Fitting a minibinder to 3-hydroxyacyl-CoA dehydrogenase type-2

This site on 3-hydroxyacyl-CoA dehydrogenase type-2 poses a mixed chemical problem. Nonpolar side chains lie beside polar groups and an open strand edge, so a partner must cover greasy surface while replacing the hydrogen bonds that water would supply. Every structure and binding outcome here comes from computer prediction rather than measurement.

Target sequence: MVNTVGTFNVIRLSVGLIGENEPDANGERGVVINTASIAAFEGQMGQAGYSASKGGIVGMTLPIARDLSSQGIRVVTIAPGLFKTPLFEALPEKVVAFLEKSVPFPSRLGKPSEFAQLVQSIIENPMLNGETIRLDGAVRMQP

Starting binder, 73 residues: SLLLKVLEKMADKLIGGATLAVIPDPKKNSYEKLLFSLDPSPIEVDDENVTIESGEVDIDGEKYYVDVIKVNQ

The predicted pose of the binder on its target:
């Protein structure tokens, strides 16, 4: 898993590359999109390190976005909830069904296509900047 | 759209904790996307308008896998 320090270093490299780009008509050079987790907000027992790592990604989003604003570089973080991924597909169907009930609406795992739609929206909407967006169906993780 | 199709193919890596750098090319109305992760799994999109080049980069002594995705329209 990419940790807080690793994410920061990837952002620094990315900024170097984006910074060489010419700004568009609106002054934008590019956007960096990080992935955290809802564990940054409501970690479960035994996940203190994971939650801290994801919390660091959330916490650095706004200050980095402010630091880069003069260069026309946006920084946005997505905090996904429970998504249909290879890790979840390895779980028994009964366990997945139980977890899906914890999602108030739509009472299922999020789909990769729904994650992609948000990424596309971030790319195309320059007013999304310096923010962490939960994409989680209003789930709040049990302790 | 082709952009959304490409993003769907990247989604598993992104959800797993990757970082995406999006570098528009205003002269060509296109985007270069660099996906940084610890996941070596290939991203493949079967479309003649998409080029994907994959490699490794060392960032402060830690190896990352980079997928460089270009959409030609």
């Amino acid at each position: 898993m990419v940790n807080t320090v690793g994410t920061f270093n990837v952002i620094r490299l990315s900024v170097g590359l984006i910074g060489e780009n010419e700004p568009d008509a609106n002054g934008e050079r590019g956007v960096v999109i990080n992935t955290a987790s809802i564990a940054a907000f409501e970690g479960q027992m035994g996940q203190a390190g994971y939650s801290a790592s994801k919390g660091g990604i959330v916490g650095m989003t706004l200050p980095i976005a402010r630091d880069l604003s003069s260069q026309g570089i946006r920084v946005v973080t997505i905090a996904p909830g429970l998504f249909k991924t290879p890790l979840f597909e390895a779980l028994p169907e009964k366990v997945v069904a139980f977890l899906e009930k914890s999602v108030p609406f739509p009472s299922r795992l999020g789909k990769p296509s729904e994650f992609a739609q948000l990424v596309q929206s971030i790319i195309e909407n320059p007013m999304l900047n310096g923010e962490t967006i939960r994409l989680d169906g209003a789930v709040r993780m049990q302790p | 759209s082709l952009l959304l199709k490409v993003l769907e193919k990247m989604a598993d890596k992104l959800i797993g904790g990757a970082t995406l750098a999006v570098i528009p090319d205003p002269k060509k109305n296109s985007y270069e996307k660099l996906l940084f992760s610890l996941d070596p799994s290939p991203i493949e999109v079967d479309d003649e308008n998409v080029t994907i080049e994959s490699g490794e980069v060392d960032i402060d002594g830690e190896k990352y896998y980079v997928d460089v995705i270009k959409v030609n329209q």

The binder lays its helix and first strand against the target. Each trial makes one or more replacements in the parent, the best design so far. Residues belong to the binder unless marked as the target's.

1. Is the L38F variant predicted to retain less affinity than the parent? Yes, it retains less. Loop residue L38 rests on target M1 and V2, whereas phenylalanine finds no stable contact. S37 and P40 come against the target, but F36 loses target V10 and L13, suggesting that the larger ring displaces this region. The parent stays.

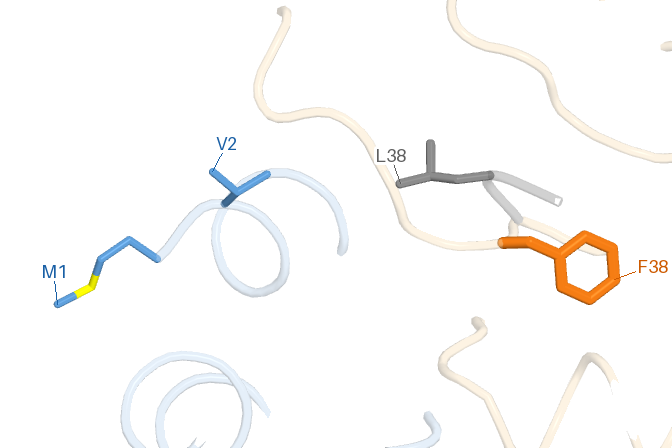
L38F beside target M1 and V2, with the old side chain gray, the new one orange and target residues blue. Throughout, dashed lines are the polar contacts of just the one model drawn; a bond that most other predictions lack is treated as absent in the text.

2. Does L3P+Y31F weaken the modelled interaction? No, it is essentially unaffected. Proline gives up the contact of helix residue L3 with target Q120, and F31, on the second strand, loses tyrosine's faint touch on target I123. These contacts appear dispensable, but the pair is not kept.

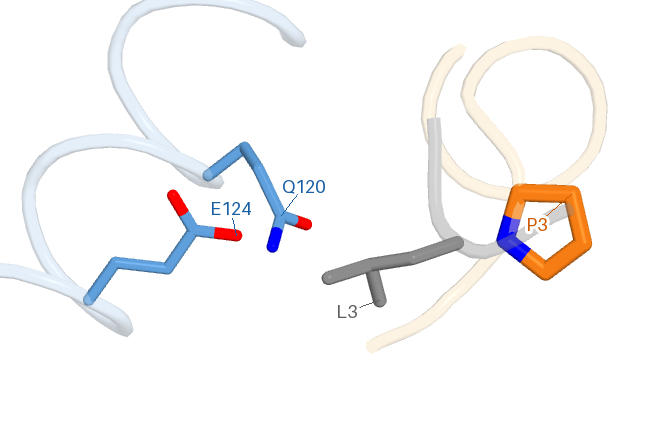
L3P with target Q120 and E124.

3. Is L34I+E48P predicted to be better, worse or a tie? Better, and it becomes the parent. Second-strand residue 34 only grazes target L17 either way, and loop residue 48 stays off the interface. A21 gains target I18, while A18 loses a hydrogen bond to target T35. Isoleucine suits strands and proline stiffens loops, so the fold may benefit, though neither replacement can be credited alone.

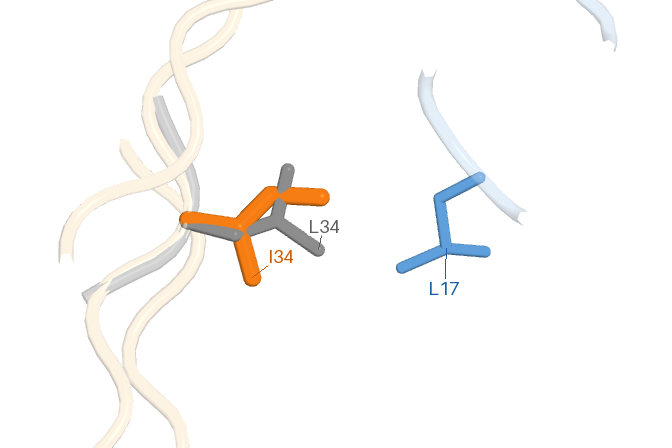
L34I beside target L17.

4. Which way does I15R+T19I move predicted binding? Downward, so both are dropped. Helix residue I15 nestles against target F83, T85 and F115; arginine loses T85 but hydrogen-bonds to the backbone of target K84. On the first strand, I19 adds contact with target T7 but cannot make threonine's hydrogen bond to target N34. A charge among aromatic rings or the missing hydroxyl could be responsible.

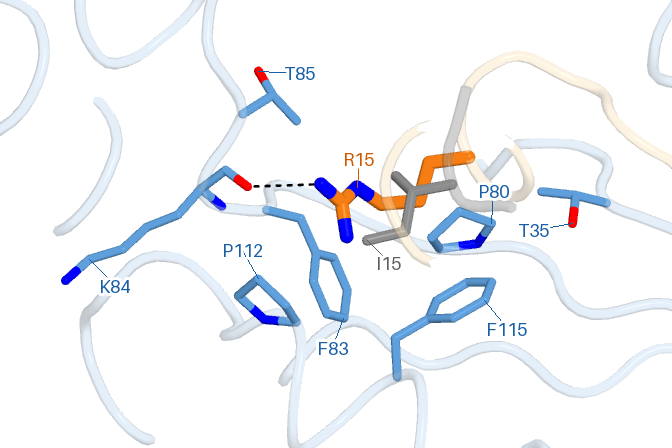
I15R among target F83, K84, T85 and F115.

5. Is D12S expected to hold less affinity than the parent? No, about the same. Helix residue D12 leans on target P86, which the shorter serine hardly reaches. Neither the charge nor that contact seems essential, and the parent is unchanged.

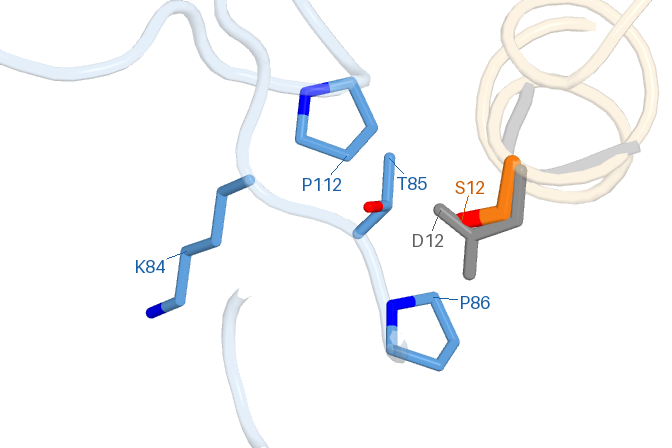
D12S near target T85 and P86.

6. Does I15Y loosen the predicted interaction? Yes, it weakens it, and I15 stays. Tyrosine meets the same target F83, T85 and F115 as isoleucine, so the contacts alone give no explanation. A broad ring with a hydroxyl may fit this largely nonpolar hollow less well.

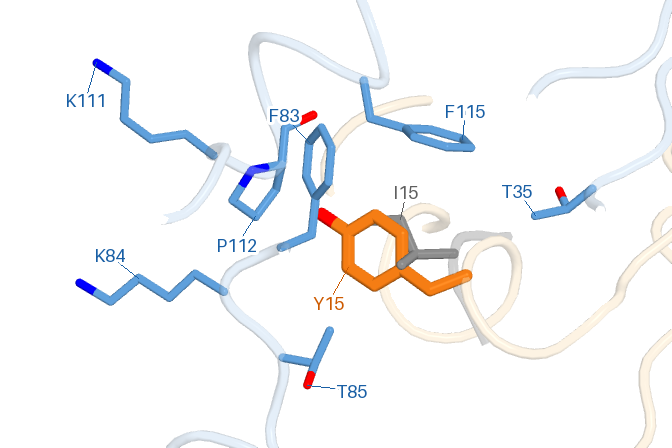
I15Y among target F83, T85 and F115.

7. Does L14F come out better, worse or tied in the prediction? Tied, and it is not adopted. At this helix position, phenylalanine keeps the backbone hydrogen bond to target T35 and the contact with target F115, and also lies against target I33, T35 and V119. There seems to be room for a ring but no reward for it.

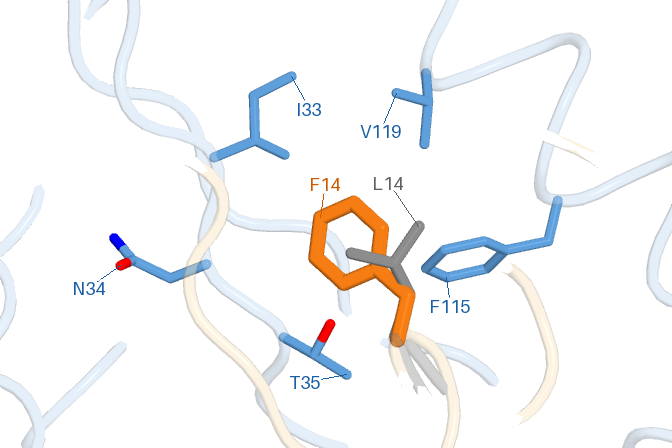
L14F with target I33, T35, F115 and V119.

8. In which direction does E8K shift computed binding? Upward, making this the new parent. Helix residue E8 touches target S113 and A116; lysine keeps S113 in this model, and L3 gains target I123. No salt bridge appears, so the charge reversal may act through longer-range electrostatics or a small adjustment of the helix.

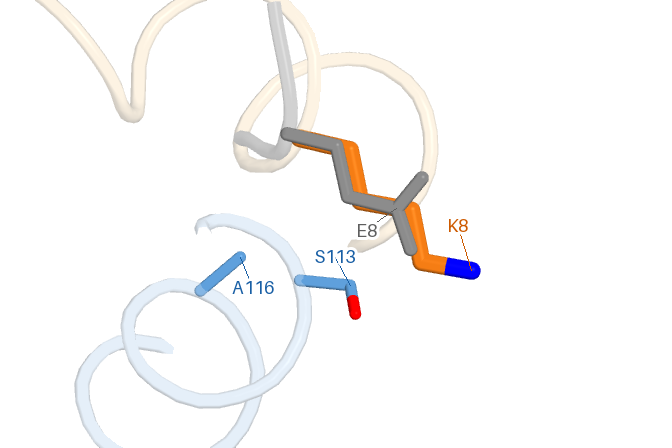
E8K beside target S113 and A116.

9. Does the F36Q variant retain less predicted affinity? Yes, far less, and it is discarded. From the second strand, F36 covers target V10 and L13. Glutamine makes no lasting contact, and A21 loses target S14. A polar amide is probably a poor substitute for a ring on this greasy helix face.

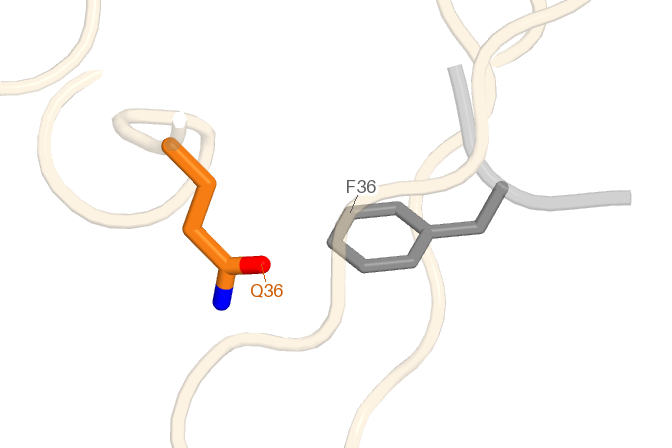
F36Q, with the old binder laid onto the new pose and no target residue close enough to draw.

10. Does D12M+G17T weaken the computed interaction? No, it is about the same. Methionine extends the contact with target P86 to target T85 and P112. In the following loop, G17 brushes target T35 and K54, and threonine only K54. The wider nonpolar contact brings no net gain in this pair, so the parent stands.

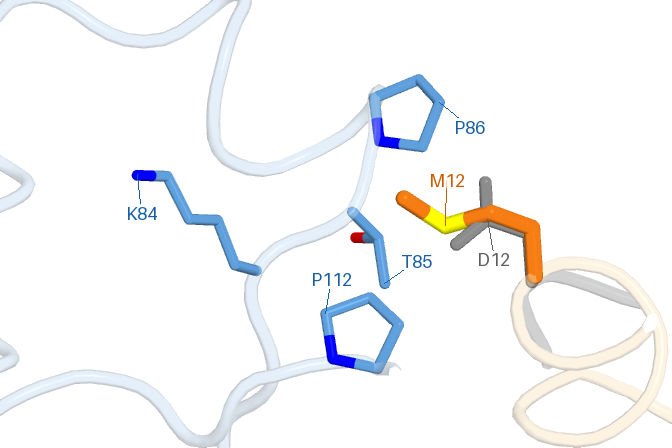
D12M with target T85, P86 and P112.

11. Is A21N+Y31R better, worse or a tie in the model? Far worse, and neither is kept. First-strand A21 sits against target S14 and I18; asparagine trades that packing for a hydrogen bond to S14. R31 scarcely reaches target I123, on which tyrosine now rests, and T19 loses its bond to target N34. Either polar newcomer could disturb these largely nonpolar contacts.

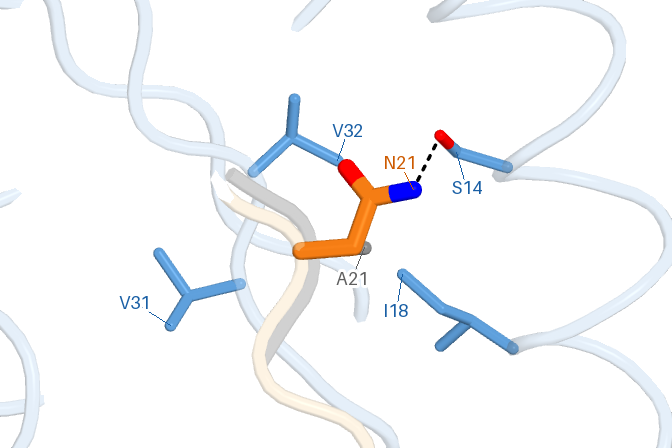
A21N beside target S14 and I18.

12. Where does L20R take predicted binding? Sharply downward, so L20 remains. Arginine preserves the first strand's backbone pairing with target I33 and even lies against that residue, but L7 loses target I123 and I59 loses target V10. A long, charged side chain in these nonpolar surroundings probably unsettles the wider interface.

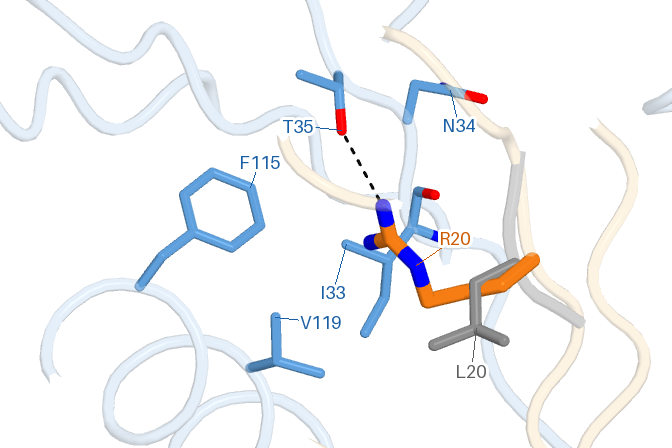
L20R near target I33, F115 and V119.

13. Is P26K predicted to hold less affinity than the parent? No, roughly as much. Loop residue P26 just grazes target D24. Lysine makes fuller contact but no salt bridge, perhaps because water competes for both charges. It is not carried forward.

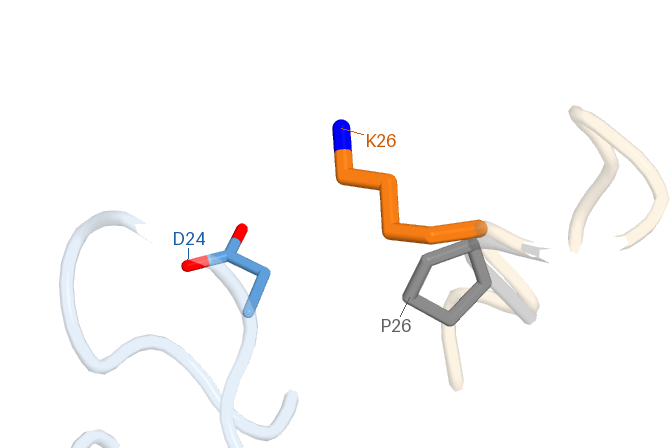
P26K beside target D24.

14. Does L7A+A21N weaken the modelled interaction? Yes, greatly, and the parent stays. Helix residue L7 spans target A116, V119, Q120 and I123; alanine reaches only A116, and S1, L3 and L4 also lose contacts. N21 hydrogen-bonds to target S14 while still touching target I18. Lost helix packing is a plausible cause, but A21N also features in the large drop of trial 11, so the blame cannot be assigned.

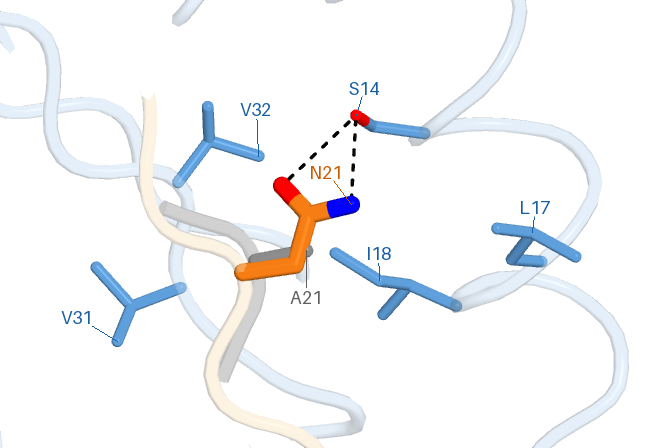
A21N with target S14, L17 and I18.

15. Does the prediction rate I15L better, worse or a tie? Worse, so it is dropped. Leucine retains isoleucine's contacts with target F83, T85, P112 and F115, and adds target P80. Since arginine and tyrosine variants also lose ground here, the hollow may prefer isoleucine's particular shape, branched close to the backbone.

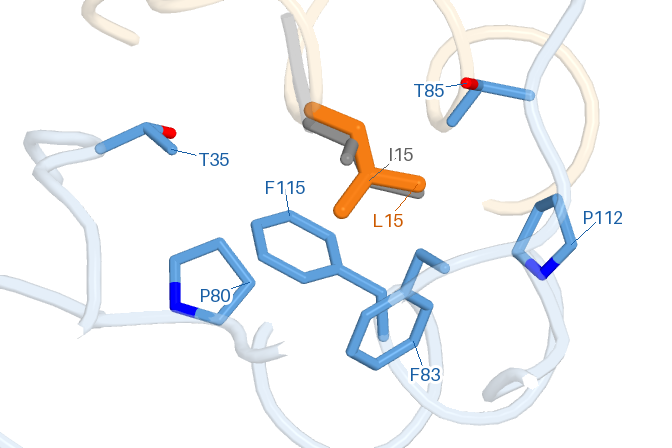
I15L among target P80, F83, T85, P112 and F115.

16. Which way does K33L move expected binding? Upward, and the variant becomes the parent. Neither side chain at this second-strand position makes stable contact with the target, so the contacts leave the gain unexplained. Leucine may help the binder's own packing.

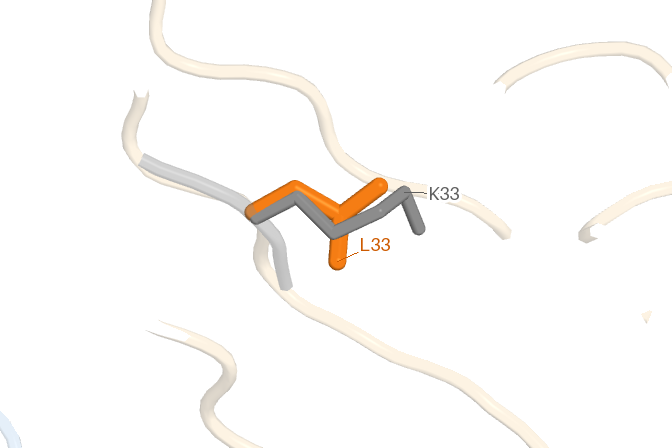
K33L, with no target residue close enough to draw.

17. Does T19P+E62D retain less computed affinity? No, about the same, and it is not adopted. Proline keeps target V10 and adds target V2, but loses the hydrogen bond to target N34. A18 loses its backbone pairing with target T35, and A21 its packing. Residue 62, on the fourth strand, stays clear of the target. The tie suggests the N34 bond is not indispensable.

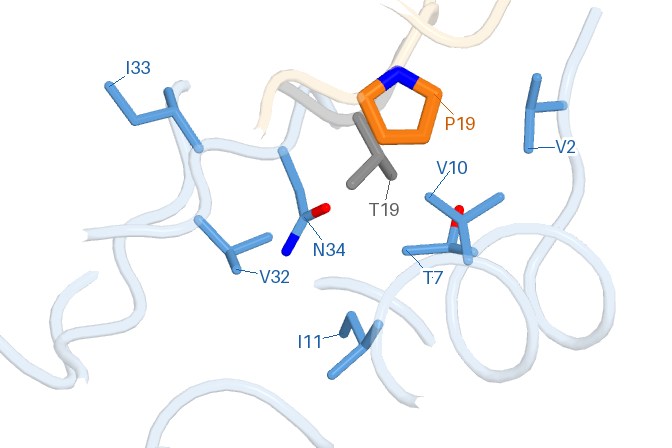
T19P with target V2, V10 and N34.

18. Does A11M+F36M weaken the predicted interaction? Yes, it does, and the parent stays. On the helix, M11 extends alanine's contact with target P112 to target F115, A116 and V119, while L7 and K8 lose A116. M36 keeps target V10 and L13 and adds target S14. Crowding at 11 or the missing ring at 36 could explain the decline.

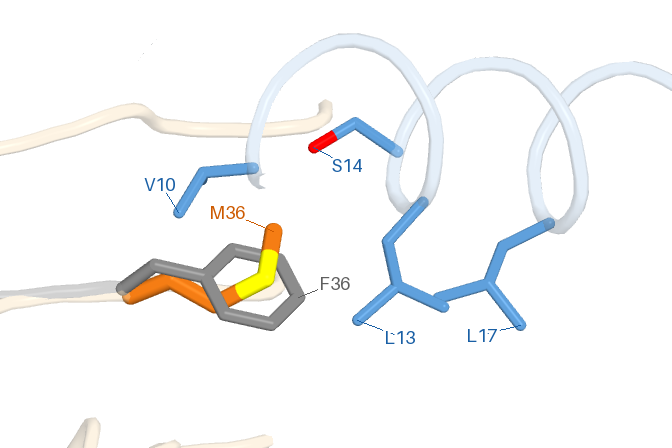
F36M against target V10, L13 and S14.

The best design overall is that of trial 16, carrying E8K+K33L+L34I+E48P. It is predicted to bind far better than the start, with a confidently modelled interface.

Final sequence: SLLLKVLKKMADKLIGGATLAVIPDPKKNSYELILFSLDPSPIEVDDPNVTIESGEVDIDGEKYYVDVIKVNQ

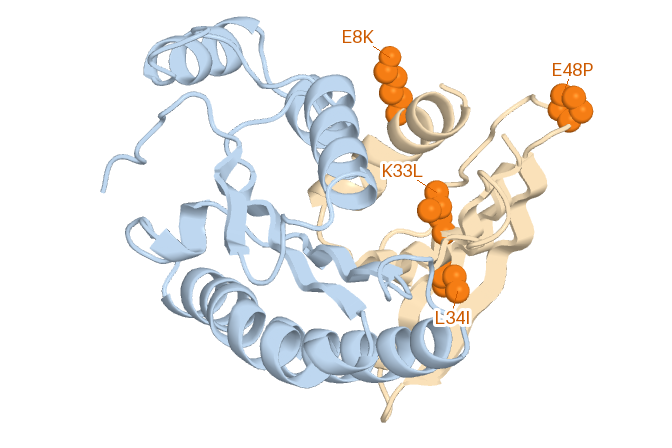
The final complex, with the target pale blue, the binder pale orange and side chains that differ from the start as orange spheres.

What does this target want from a binder? The predictions favor a strand whose backbone, at A18, L20 and V22, pairs with target T35, I33 and V31, flanked by well-fitted nonpolar side chains. The clearest preferences are isoleucine at 15 against target F83 and F115, an uncharged leucine at 20, and phenylalanine at 36 over target V10 and L13. Paired replacements give weaker support for keeping leucine at 7, against target V119 and I123, and small alanines at 11 and 21.

Around that core, the predictions favor lysine over glutamate at 8, leucine at 33, and I34 together with P48, while positions 12, 14 and 26 tolerate the changes tried. The predictions argue against polar or charged groups in the nonpolar patches, a ring at 15 or 38, and assuming that more contact means higher predicted affinity.